# Designing a nanobody against an alphaproteobacterial transposase family protein

The target was a transposase family protein from Alphaproteobacteria, possibly a single domain of it.

Target sequence: MERRGSKRFAEQISQALRAEFGGNPSSVKTVARLVNANERAVKNWFDAVNGPNGEFLIRLCRHSDQVLETVLLLSGRTELVKIRNILCAKEKLRQILALLEEIESANPDS

Starting nanobody, numbered sequentially along the chain: DVQLQESGGGLVQAGGSLRLSCAASGSTLSDGGMGWWRQAPGKEREFVARIFLGGSTKLADSVKGRFTISIDSAENTLALQMNRLKPEDTAVYYCFAQGRDLYWGQGTQVTVSS

This is the structural model for those sequences.
């Protein structure tokens, strides 16, 4: 039971890290620098040997939306994932509209 | 549980196109979204693309501009449109869904010949 839960956590974090940063040795170095962890520990996270402890998990969430979404899914807070994705879409739309407004202001006769 | 079935793989010449589909049964269009990973012979499984129910997407840098991911929530199916295929796209493509667990399909072979 505990092994199954630990494996699920480690696999989900590994998937998130590899999707976010890639799966190569430079990705390990990048993440180690970002969260101030030793490279061996980080490589173990990428390889799903084990997951990060809570402090490192918090640091990873600061640098990766993929890790954050994984944590929300694992904690059963799927509504928060939906809300965040909608808000990100709204923000991107706002940025596009602002860009179009800027272009129209620069070329009023167009 | 969640069952995922890929289709649409095959042999195609470089520069060609393929469309992969993933049919899902059970409660599969989870809020964690669905996507595609691939694995070439002798290599580790590699992220390709992901889409959430809200329509936001993420694609690997190696496929941006060439691949498009979409979902038909009414049909409970996921699609990957692969254009301008290259030999390096040759791999087994796996559909996945993310929730409290990771769910994987059986894989479908895509082979791109020069």
């Amino acid at each position: 039971m505990e092994r199954r839960g630990s494996k699920r956590f480690a696999e989900q974090i590994s998937q998130a890290l590899r999707a976010e940063f890639g799966g190569n040795p430079s990705s390990v170095k990048t993440v180690a620098r970002l969260v101030n962890a030793n490279e061996r520990a980080v490589k173990n996270w990428f390889d799903a040997v084990n997951g990060p402890n809570g402090e490192f998990l918090i640091r990873l969430c600061r640098h990766s939306d993929q890790v954050l979404e994984t944590v929300l899914l694992l904690s059963g807070r799927t509504e928060l994932v939906k809300i965040r994705n909608i808000l990100c879409a709204k923000e991107k739309l706002r940025q596009i509209l602002a860009l179009l407004e800027e272009i129209e202001s620069a070329n009023p006769d167009s | 549980d969640v069952q995922l079935q890929e289709s649409g793989g095959g042999l195609v010449q470089a520069g060609g196109s393929l469309r992969l589909s993933c049919a899902a049964s059970g409660s599969t269009l989870s809020d964690g979204g669905m996507g595609w990973w691939r694995q070439a012979p002798g290599k580790e499984r590699e992220f390709v693309a992901r889409i959430f129910l809200g329509g936001s997407t993420k694609l690997a840098d190696s496929v941006k501009g060439r691949f498009t991911i979409s979902i038909d929530s009414a049909e409970n199916t996921l699609a990957l449109q692969m254009n301008r295929l290259k030999p390096e796209d040759t791999a087994v493509y796996y559909c996945f869904a993310q929730g409290r667990d990771l769910y994987w399909g059986q894989g479908t072979q895509v082979t791109v010949s020069s």

All structures and binding effects described here were computed, and none was measured.

## Round 1

Changing the binder's threonine 28 to asparagine and leucine 102 to threonine weakened the modelled interaction. Thr28, in CDR1, had made no consistent contact, whereas Leu102, in CDR3, had rested against the target's Glu11 and Gln12. The variant could not be placed reliably. Shortening the leucine may have removed useful packing, but the two effects could not be separated.

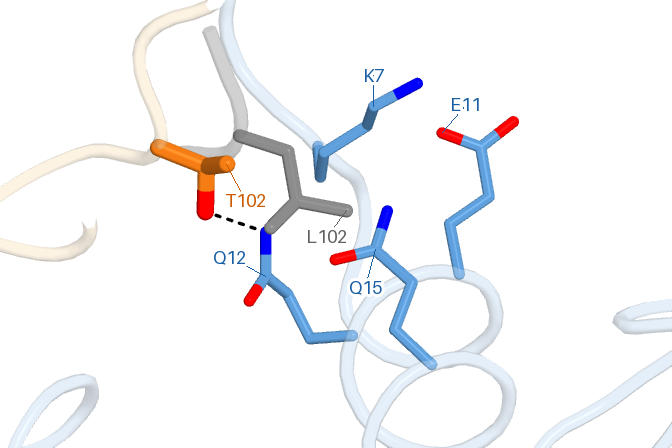
Leucine 102 to threonine near the target's Lys7, Glu11, Gln12 and Gln15, with the old side chain gray, the new one orange and target residues blue. Only one of the repeated predictions is pictured each time, with dashes for its possible hydrogen bonds; the description keeps to bonds found in a majority of the models.

## Round 2

The modelled interaction grew weaker when two CDR3 residues were changed, glycine 99 to glutamate and aspartate 101 to glutamate. The backbone of Gly99 had hydrogen-bonded to the target's Gln12, and Asp101 had formed a salt bridge with the target's Arg8. No dependable pose emerged. Although position 101 kept its charge, the added bulk at either site may have disturbed the loop.

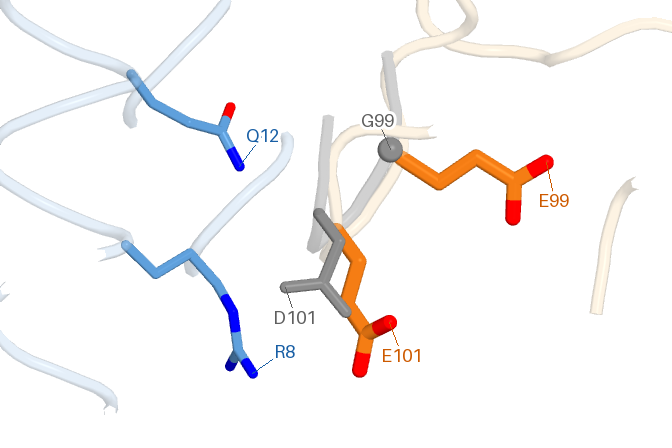
Glycine 99 to glutamate and aspartate 101 to glutamate, with the target's Arg8 and Gln12.

## Round 3

A single CDR2 substitution, phenylalanine 52 to methionine, made the modelled interaction much stronger. The phenylalanine had lain against the target's Glu69, while methionine reached Asp65 and Gln66 as well. The binder's neighbouring Leu53 gained contact with the target's Glu69 and Thr78, including a backbone hydrogen bond to Glu69. A flexible chain probably let the loop settle where a rigid ring had not. This variant became the current lead.

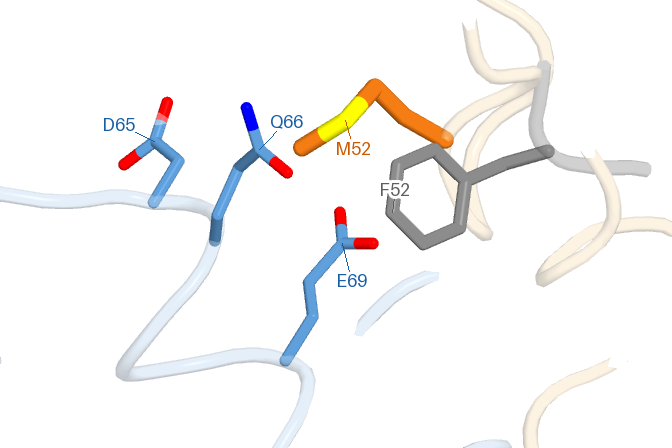
Phenylalanine 52 to methionine beside the target's Asp65, Gln66 and Glu69, with the old binder laid onto the new pose.

## Round 4

Together, arginine 50 to valine and leucine 102 to arginine greatly weakened the modelled interaction. In the current lead, Arg50 of CDR2 formed a salt bridge with the target's Glu69, and Leu102 lay against the target's Gln12 and Gln15. Valine could not supply that charge, and arginine put one at a packing site. Either could have contributed, and the variant's pose was uncertain.

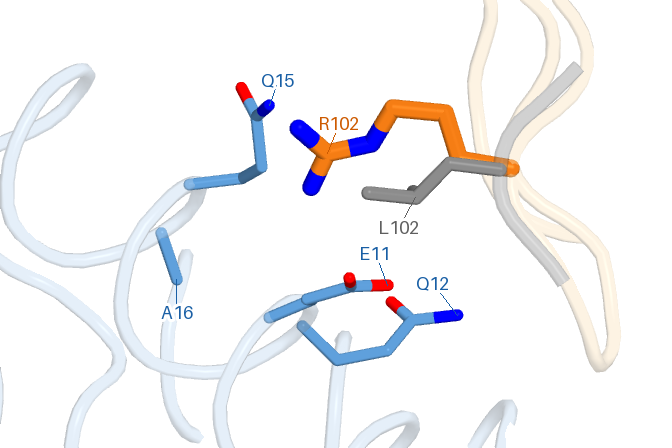
Leucine 102 to arginine near the target's Glu11, Gln12, Gln15 and Ala16, with the variant laid onto the earlier design's pose.

## Round 5

With lysine 58 to tyrosine in CDR2, the modelled interaction became weaker. The lysine's salt bridge to the target's Glu20 gave way to contact with Gln66 and hydrogen bonds to Glu69 and Arg84. However, the pose shifted: the binder's Met52 left the target's Asp65 and Gln66, and its Leu53 lost the backbone bond to Glu69. In this setting, the ring apparently cost more than it added.

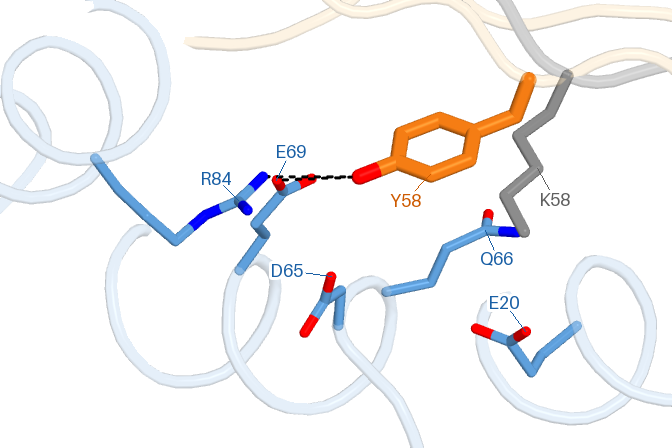
Lysine 58 to tyrosine, with the target's Glu20, Asp65, Gln66, Glu69 and Arg84.

## Round 6

Changing arginine 100 to tryptophan and aspartate 101 to leucine left the modelled interaction far weaker. These CDR3 residues had provided, respectively, a backbone hydrogen bond to the target's Gln12 and the salt bridge to its Arg8. No trustworthy pose was found. Leucine cannot pair with a positive charge, a plausible cause, although the bulky tryptophan may also have interfered.

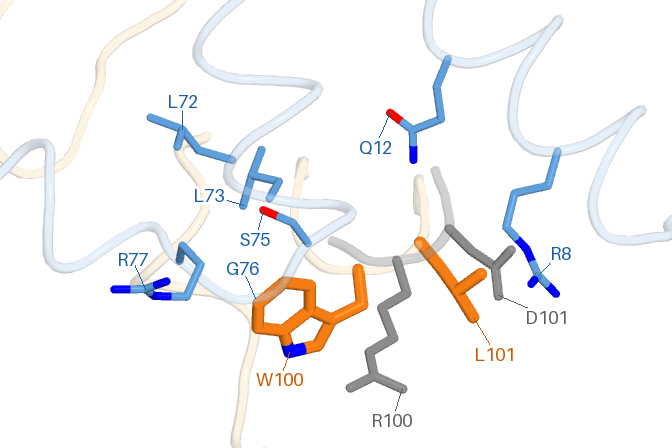
Arginine 100 to tryptophan and aspartate 101 to leucine near the target's Arg8, Gln12 and Leu72 to Arg77 region, with the variant laid onto the earlier design's pose.

## Round 7

The modelled interaction strengthened with glycine 55 to valine in CDR2. Glycine had made no lasting contact, but valine nestled against the target's Lys82 and Asn85, probably covering their nonpolar carbons. Nearby, the binder's Arg50 and Ser56 gained hydrogen bonds to the target's Gln66 and Glu69, respectively. The binder's Met52 traded Asp65 and Gln66 for the target's Leu73, and its Leu53 lost the backbone bond to Glu69. Val55 joined Met52 in the current lead.

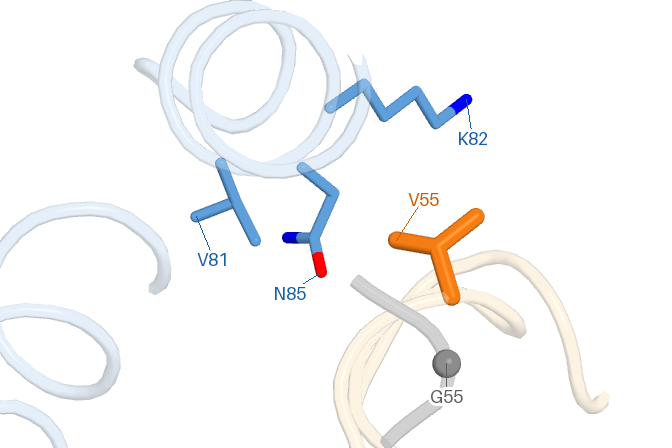
Glycine 55 to valine, with the target's Val81, Lys82 and Asn85.

## Round 8

Two CDR2 substitutions, arginine 50 to histidine and serine 56 to leucine, sharply weakened the modelled interaction. Histidine kept the hydrogen bond to the target's Gln66 but lost the salt bridge to Glu69. Leucine gave up serine's hydrogen bond to Glu69 and leaned on the target's Val81 and Asn85, while the binder's Val55 lost its packing. The pair thus removed two polar partners of one carboxylate, which may explain the result.

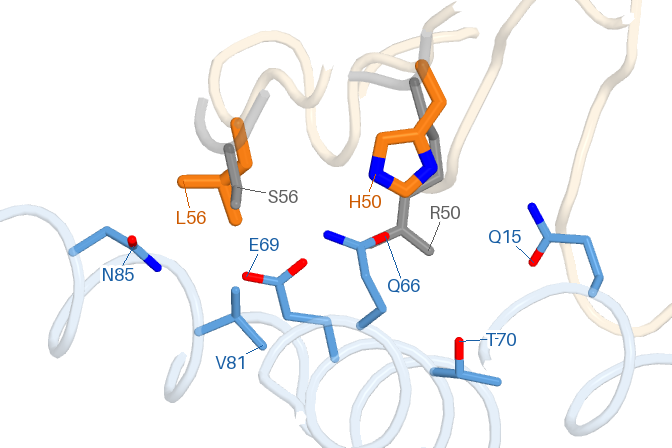
Arginine 50 to histidine and serine 56 to leucine, with the target's Gln15, Gln66, Glu69, Thr70, Val81 and Asn85.

## Round 9

Glycine 33 to serine, in CDR1, made the modelled interaction much weaker. Both residues only grazed the target's Leu73, so the contacts did not explain the change. The site may require glycine's small size or backbone freedom.

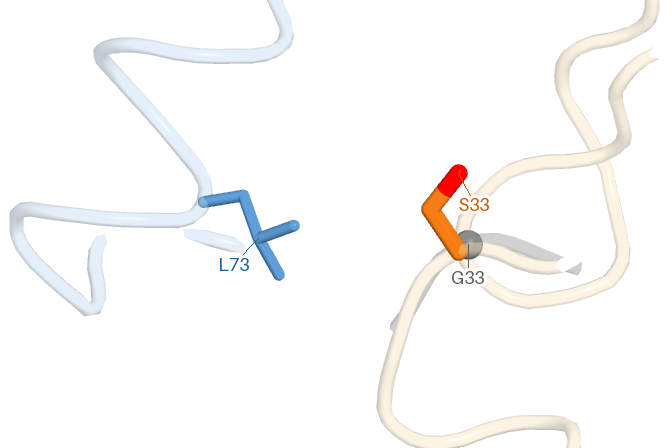
Glycine 33 to serine, with the target's Leu73.

## Round 10

After leucine 53 to phenylalanine in CDR2, the modelled interaction was weaker. The ring kept leucine's contacts with the target's Thr78 and Val81 and added Glu69 and Leu73, but the binder's Val55 lost touch with the target's Lys82. The larger side chain may have displaced its neighbour, offsetting its own broader reach.

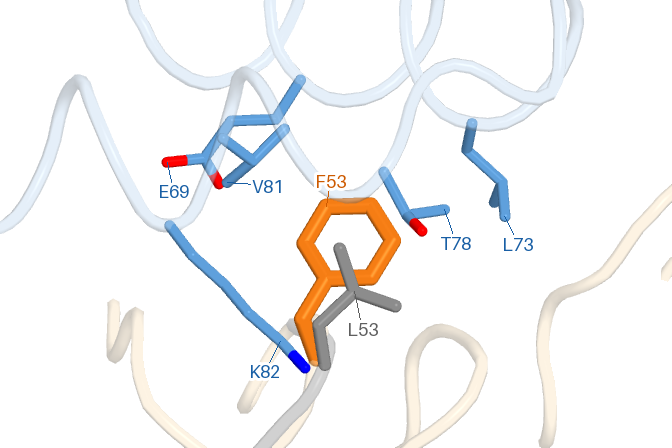
Leucine 53 to phenylalanine, with the target's Glu69, Leu73, Thr78, Val81 and Lys82.

## Round 11

Arginine 100 to glutamate left the modelled interaction essentially unchanged. Arginine had only brushed the target's Gln12 and Leu74, and glutamate hydrogen-bonded to Gln12 through its backbone. Tolerance of a charge reversal suggested that this side chain contributed little. The current lead kept Arg100.

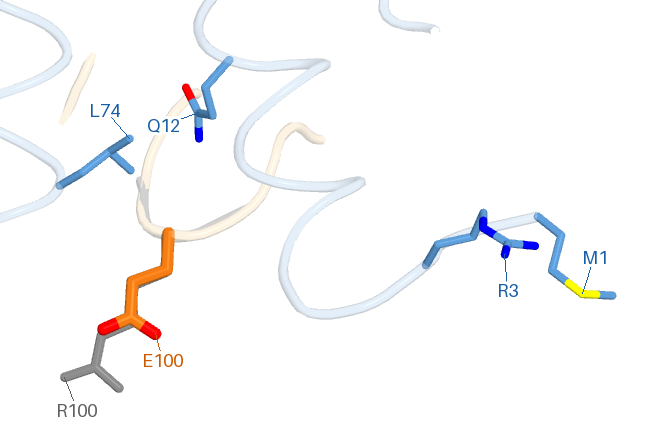
Arginine 100 to glutamate, with the target's Met1, Arg3, Gln12 and Leu74.

## Round 12

Combining leucine 53 to isoleucine with lysine 58 to tyrosine produced a stronger modelled interaction. Isoleucine retained the target's Thr78 and Val81 and added Lys82. Tyrosine gave up the salt bridge to the target's Glu20, but lay across Asp65, Gln66 and Glu69 and hydrogen-bonded to Glu69. The binder's Trp37 also reached the target's Ala19, and its Arg50 and Ser56 gained hydrogen bonds to the target's Gln15 and Asn85, respectively, although its Met52 left Leu73.

Unlike in round 5, tyrosine arrived alongside Ile53 and Val55, which may have helped the loop accommodate it. Both substitutions entered the current lead.

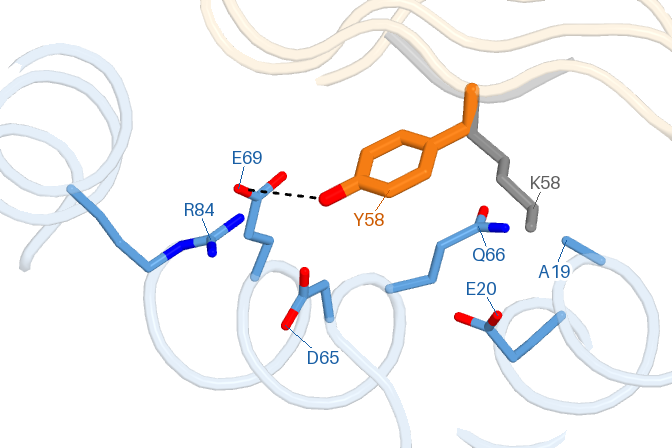
Lysine 58 to tyrosine, with the target's Ala19, Glu20, Asp65, Gln66, Glu69 and Arg84.

## Round 13

The modelled interaction weakened greatly with glutamine 98 to serine in CDR3. Glutamine had linked two target helices, hydrogen-bonding to Gln12 and Thr70 while resting on Leu73. Serine was also polar but seemingly too short, making only glancing contact with Gln12 and Leu73. The binder's Arg50 swapped its bonds to the target's Gln15 and Gln66 for one to Thr70, suggesting a wider rearrangement.

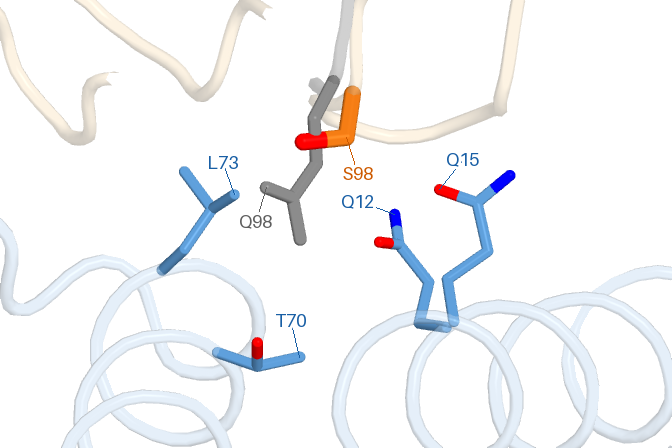
Glutamine 98 to serine, with the target's Gln12, Gln15, Thr70 and Leu73.

## Round 14

Valine 55 to glutamine, paired with leucine 102 to proline, gave a far weaker modelled interaction. Val55 had covered the target's Lys82 and Asn85, and Leu102 its Glu11, Gln12 and Gln15. The variant had no convincing placement. Both nonpolar contacts were at risk, and proline might also have bent CDR3, so neither substitution could be singled out.

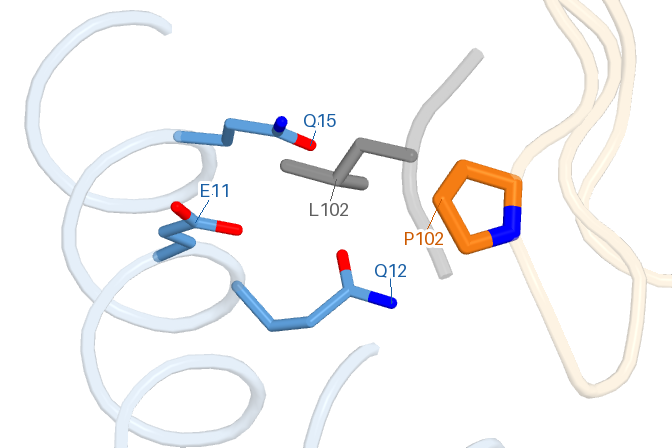
Leucine 102 to proline, with the target's Glu11, Gln12 and Gln15.

## Round 15

Changing tyrosine 58 to lysine weakened the modelled interaction. Lysine restored the salt bridge to the target's Glu20 and still touched Gln66, but lacked the ring's contacts with Asp65 and Glu69. The links that the binder's Trp37, Arg50 and Ser56 had gained in round 12 disappeared too. This reversal isolated position 58: with Ile53 and Val55 present, the predictions preferred tyrosine.

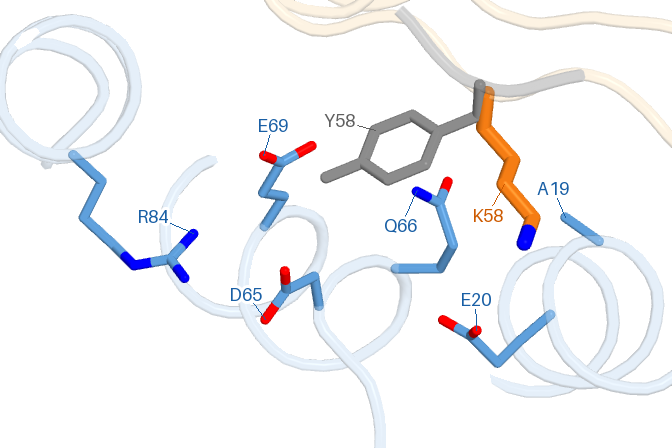
Tyrosine 58 to lysine, with the target's Ala19, Glu20, Asp65, Gln66, Glu69 and Arg84.

## Round 16

A much weaker modelled interaction followed arginine 50 to tryptophan and phenylalanine 96 to histidine. Tryptophan lost arginine's hydrogen bonds to the target's Gln15 and Gln66, and scarcely reached the latter. Histidine, in CDR3, kept phenylalanine's contact with Gln15 and added a hydrogen bond. Despite some gains elsewhere, the binder's Ile53 left the target's Thr78 and Val81. Disruption of CDR2 was a plausible cause, though neither substitution was tested alone.

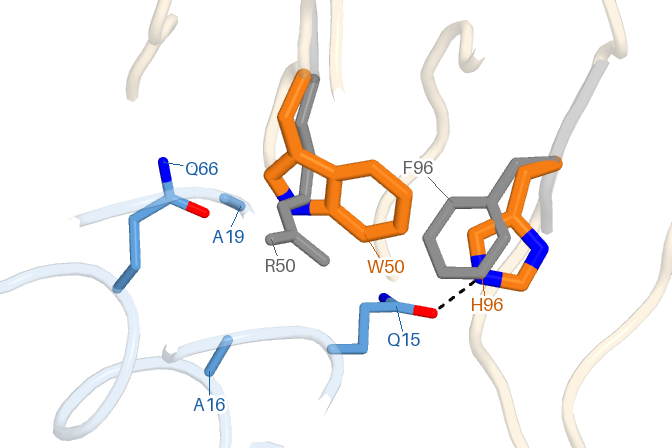
Arginine 50 to tryptophan and phenylalanine 96 to histidine, with the target's Gln15, Ala16, Ala19 and Gln66.

## Round 17

Leucine 102 to asparagine substantially weakened the modelled interaction. Packing across the target's Glu11, Gln12 and Gln15 was replaced by a hydrogen bond to Gln12, and the binder's Gln98 lost its bond to the target's Thr70. Polar as they were, these target residues seemed to favor a nonpolar cover over their carbon chains. That reading also fitted the paired substitutions to threonine, arginine and proline.

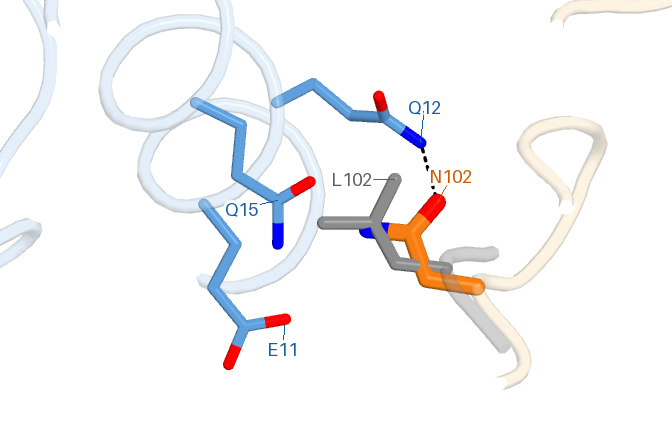
Leucine 102 to asparagine, with the target's Glu11, Gln12 and Gln15.

## Round 18

The modelled interaction became weaker with valine 55 to threonine. Threonine hydrogen-bonded to the target's Asn85 but lost valine's packing against Lys82 and Asn85, and the binder's Arg50 lost its bond to the target's Gln15. Because threonine resembles valine in shape, with a hydroxyl replacing a methyl, the comparison pointed to a preference for nonpolar surface.

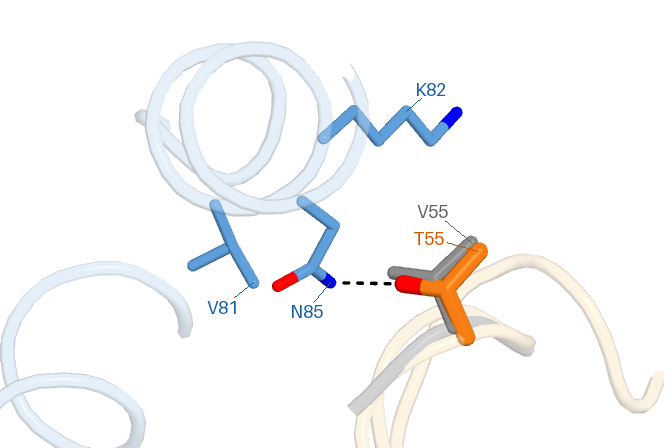
Valine 55 to threonine, with the target's Val81, Lys82 and Asn85.

## Round 19

Glycine 32 to aspartate together with arginine 50 to glutamine yielded a weaker modelled interaction. Position 32, in CDR1, remained at the fringe of the target's Leu73. The shorter, neutral glutamine made no consistent contact, losing arginine's bonds to the target's Gln15 and Gln66. The binder's Asp31 gained a salt bridge to the target's Lys82, but this apparently did not offset the losses, which extended to the binder's Trp37, Gln98 and Leu102.

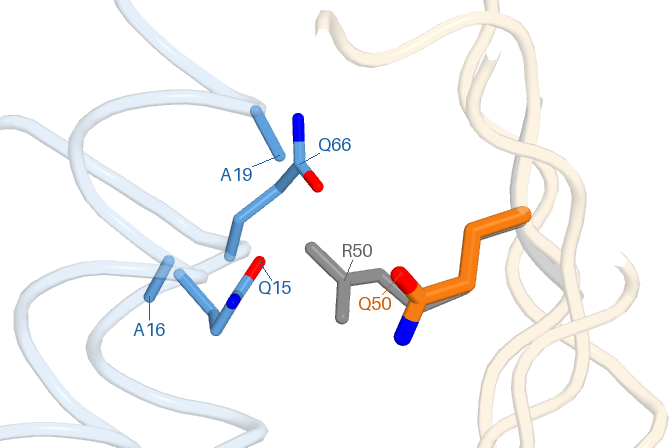
Arginine 50 to glutamine, with the target's Gln15, Ala16, Ala19 and Gln66.

## What the predictions favored

The best design came from round 12 and differed from the start only in CDR2, carrying Met52, Ile53, Val55 and Tyr58. Its modelled interaction was much stronger than the starting design's, and its interface was predicted with confidence.

Best sequence: DVQLQESGGGLVQAGGSLRLSCAASGSTLSDGGMGWWRQAPGKEREFVARIMIGVSTYLADSVKGRFTISIDSAENTLALQMNRLKPEDTAVYYCFAQGRDLYWGQGTQVTVSS

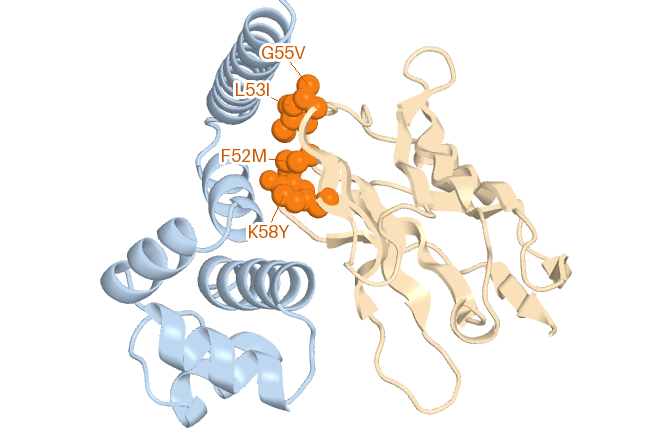
The whole final complex, with the target pale blue, the binder pale orange and side chains that differ from the start as orange spheres.

In CDR2, the predictions favored flexible methionine at 52 beside the target's Glu69, and branched nonpolar residues at 53 and 55 against its Thr78, Val81, Lys82 and Asn85. Tyrosine at 58 suited the target's Asp65, Gln66 and Glu69, but only once those neighbours were in place. The binder's Arg50 and Ser56 supplied hydrogen bonds. Every variant lacking Arg50 was predicted to be weaker, although each carried a second substitution.

In CDR3, they favored glutamine at 98 to span the target's Gln12 and Thr70, and leucine at 102 to cover its Glu11, Gln12 and Gln15. The binder's Gly99 and Asp101, changed only in paired substitutions, engaged the target's Gln12 and Arg8, respectively, while position 100 accepted either charge. Framework residues Trp37, Arg45 and Phe47, never varied, held the target's helix around Arg18 and Ala19.

The predictions disfavored serine in place of the binder's Gly33, phenylalanine at 52 or 53, a short side chain at 98, and polar replacements at 55 or 102, even when these offered a new hydrogen bond.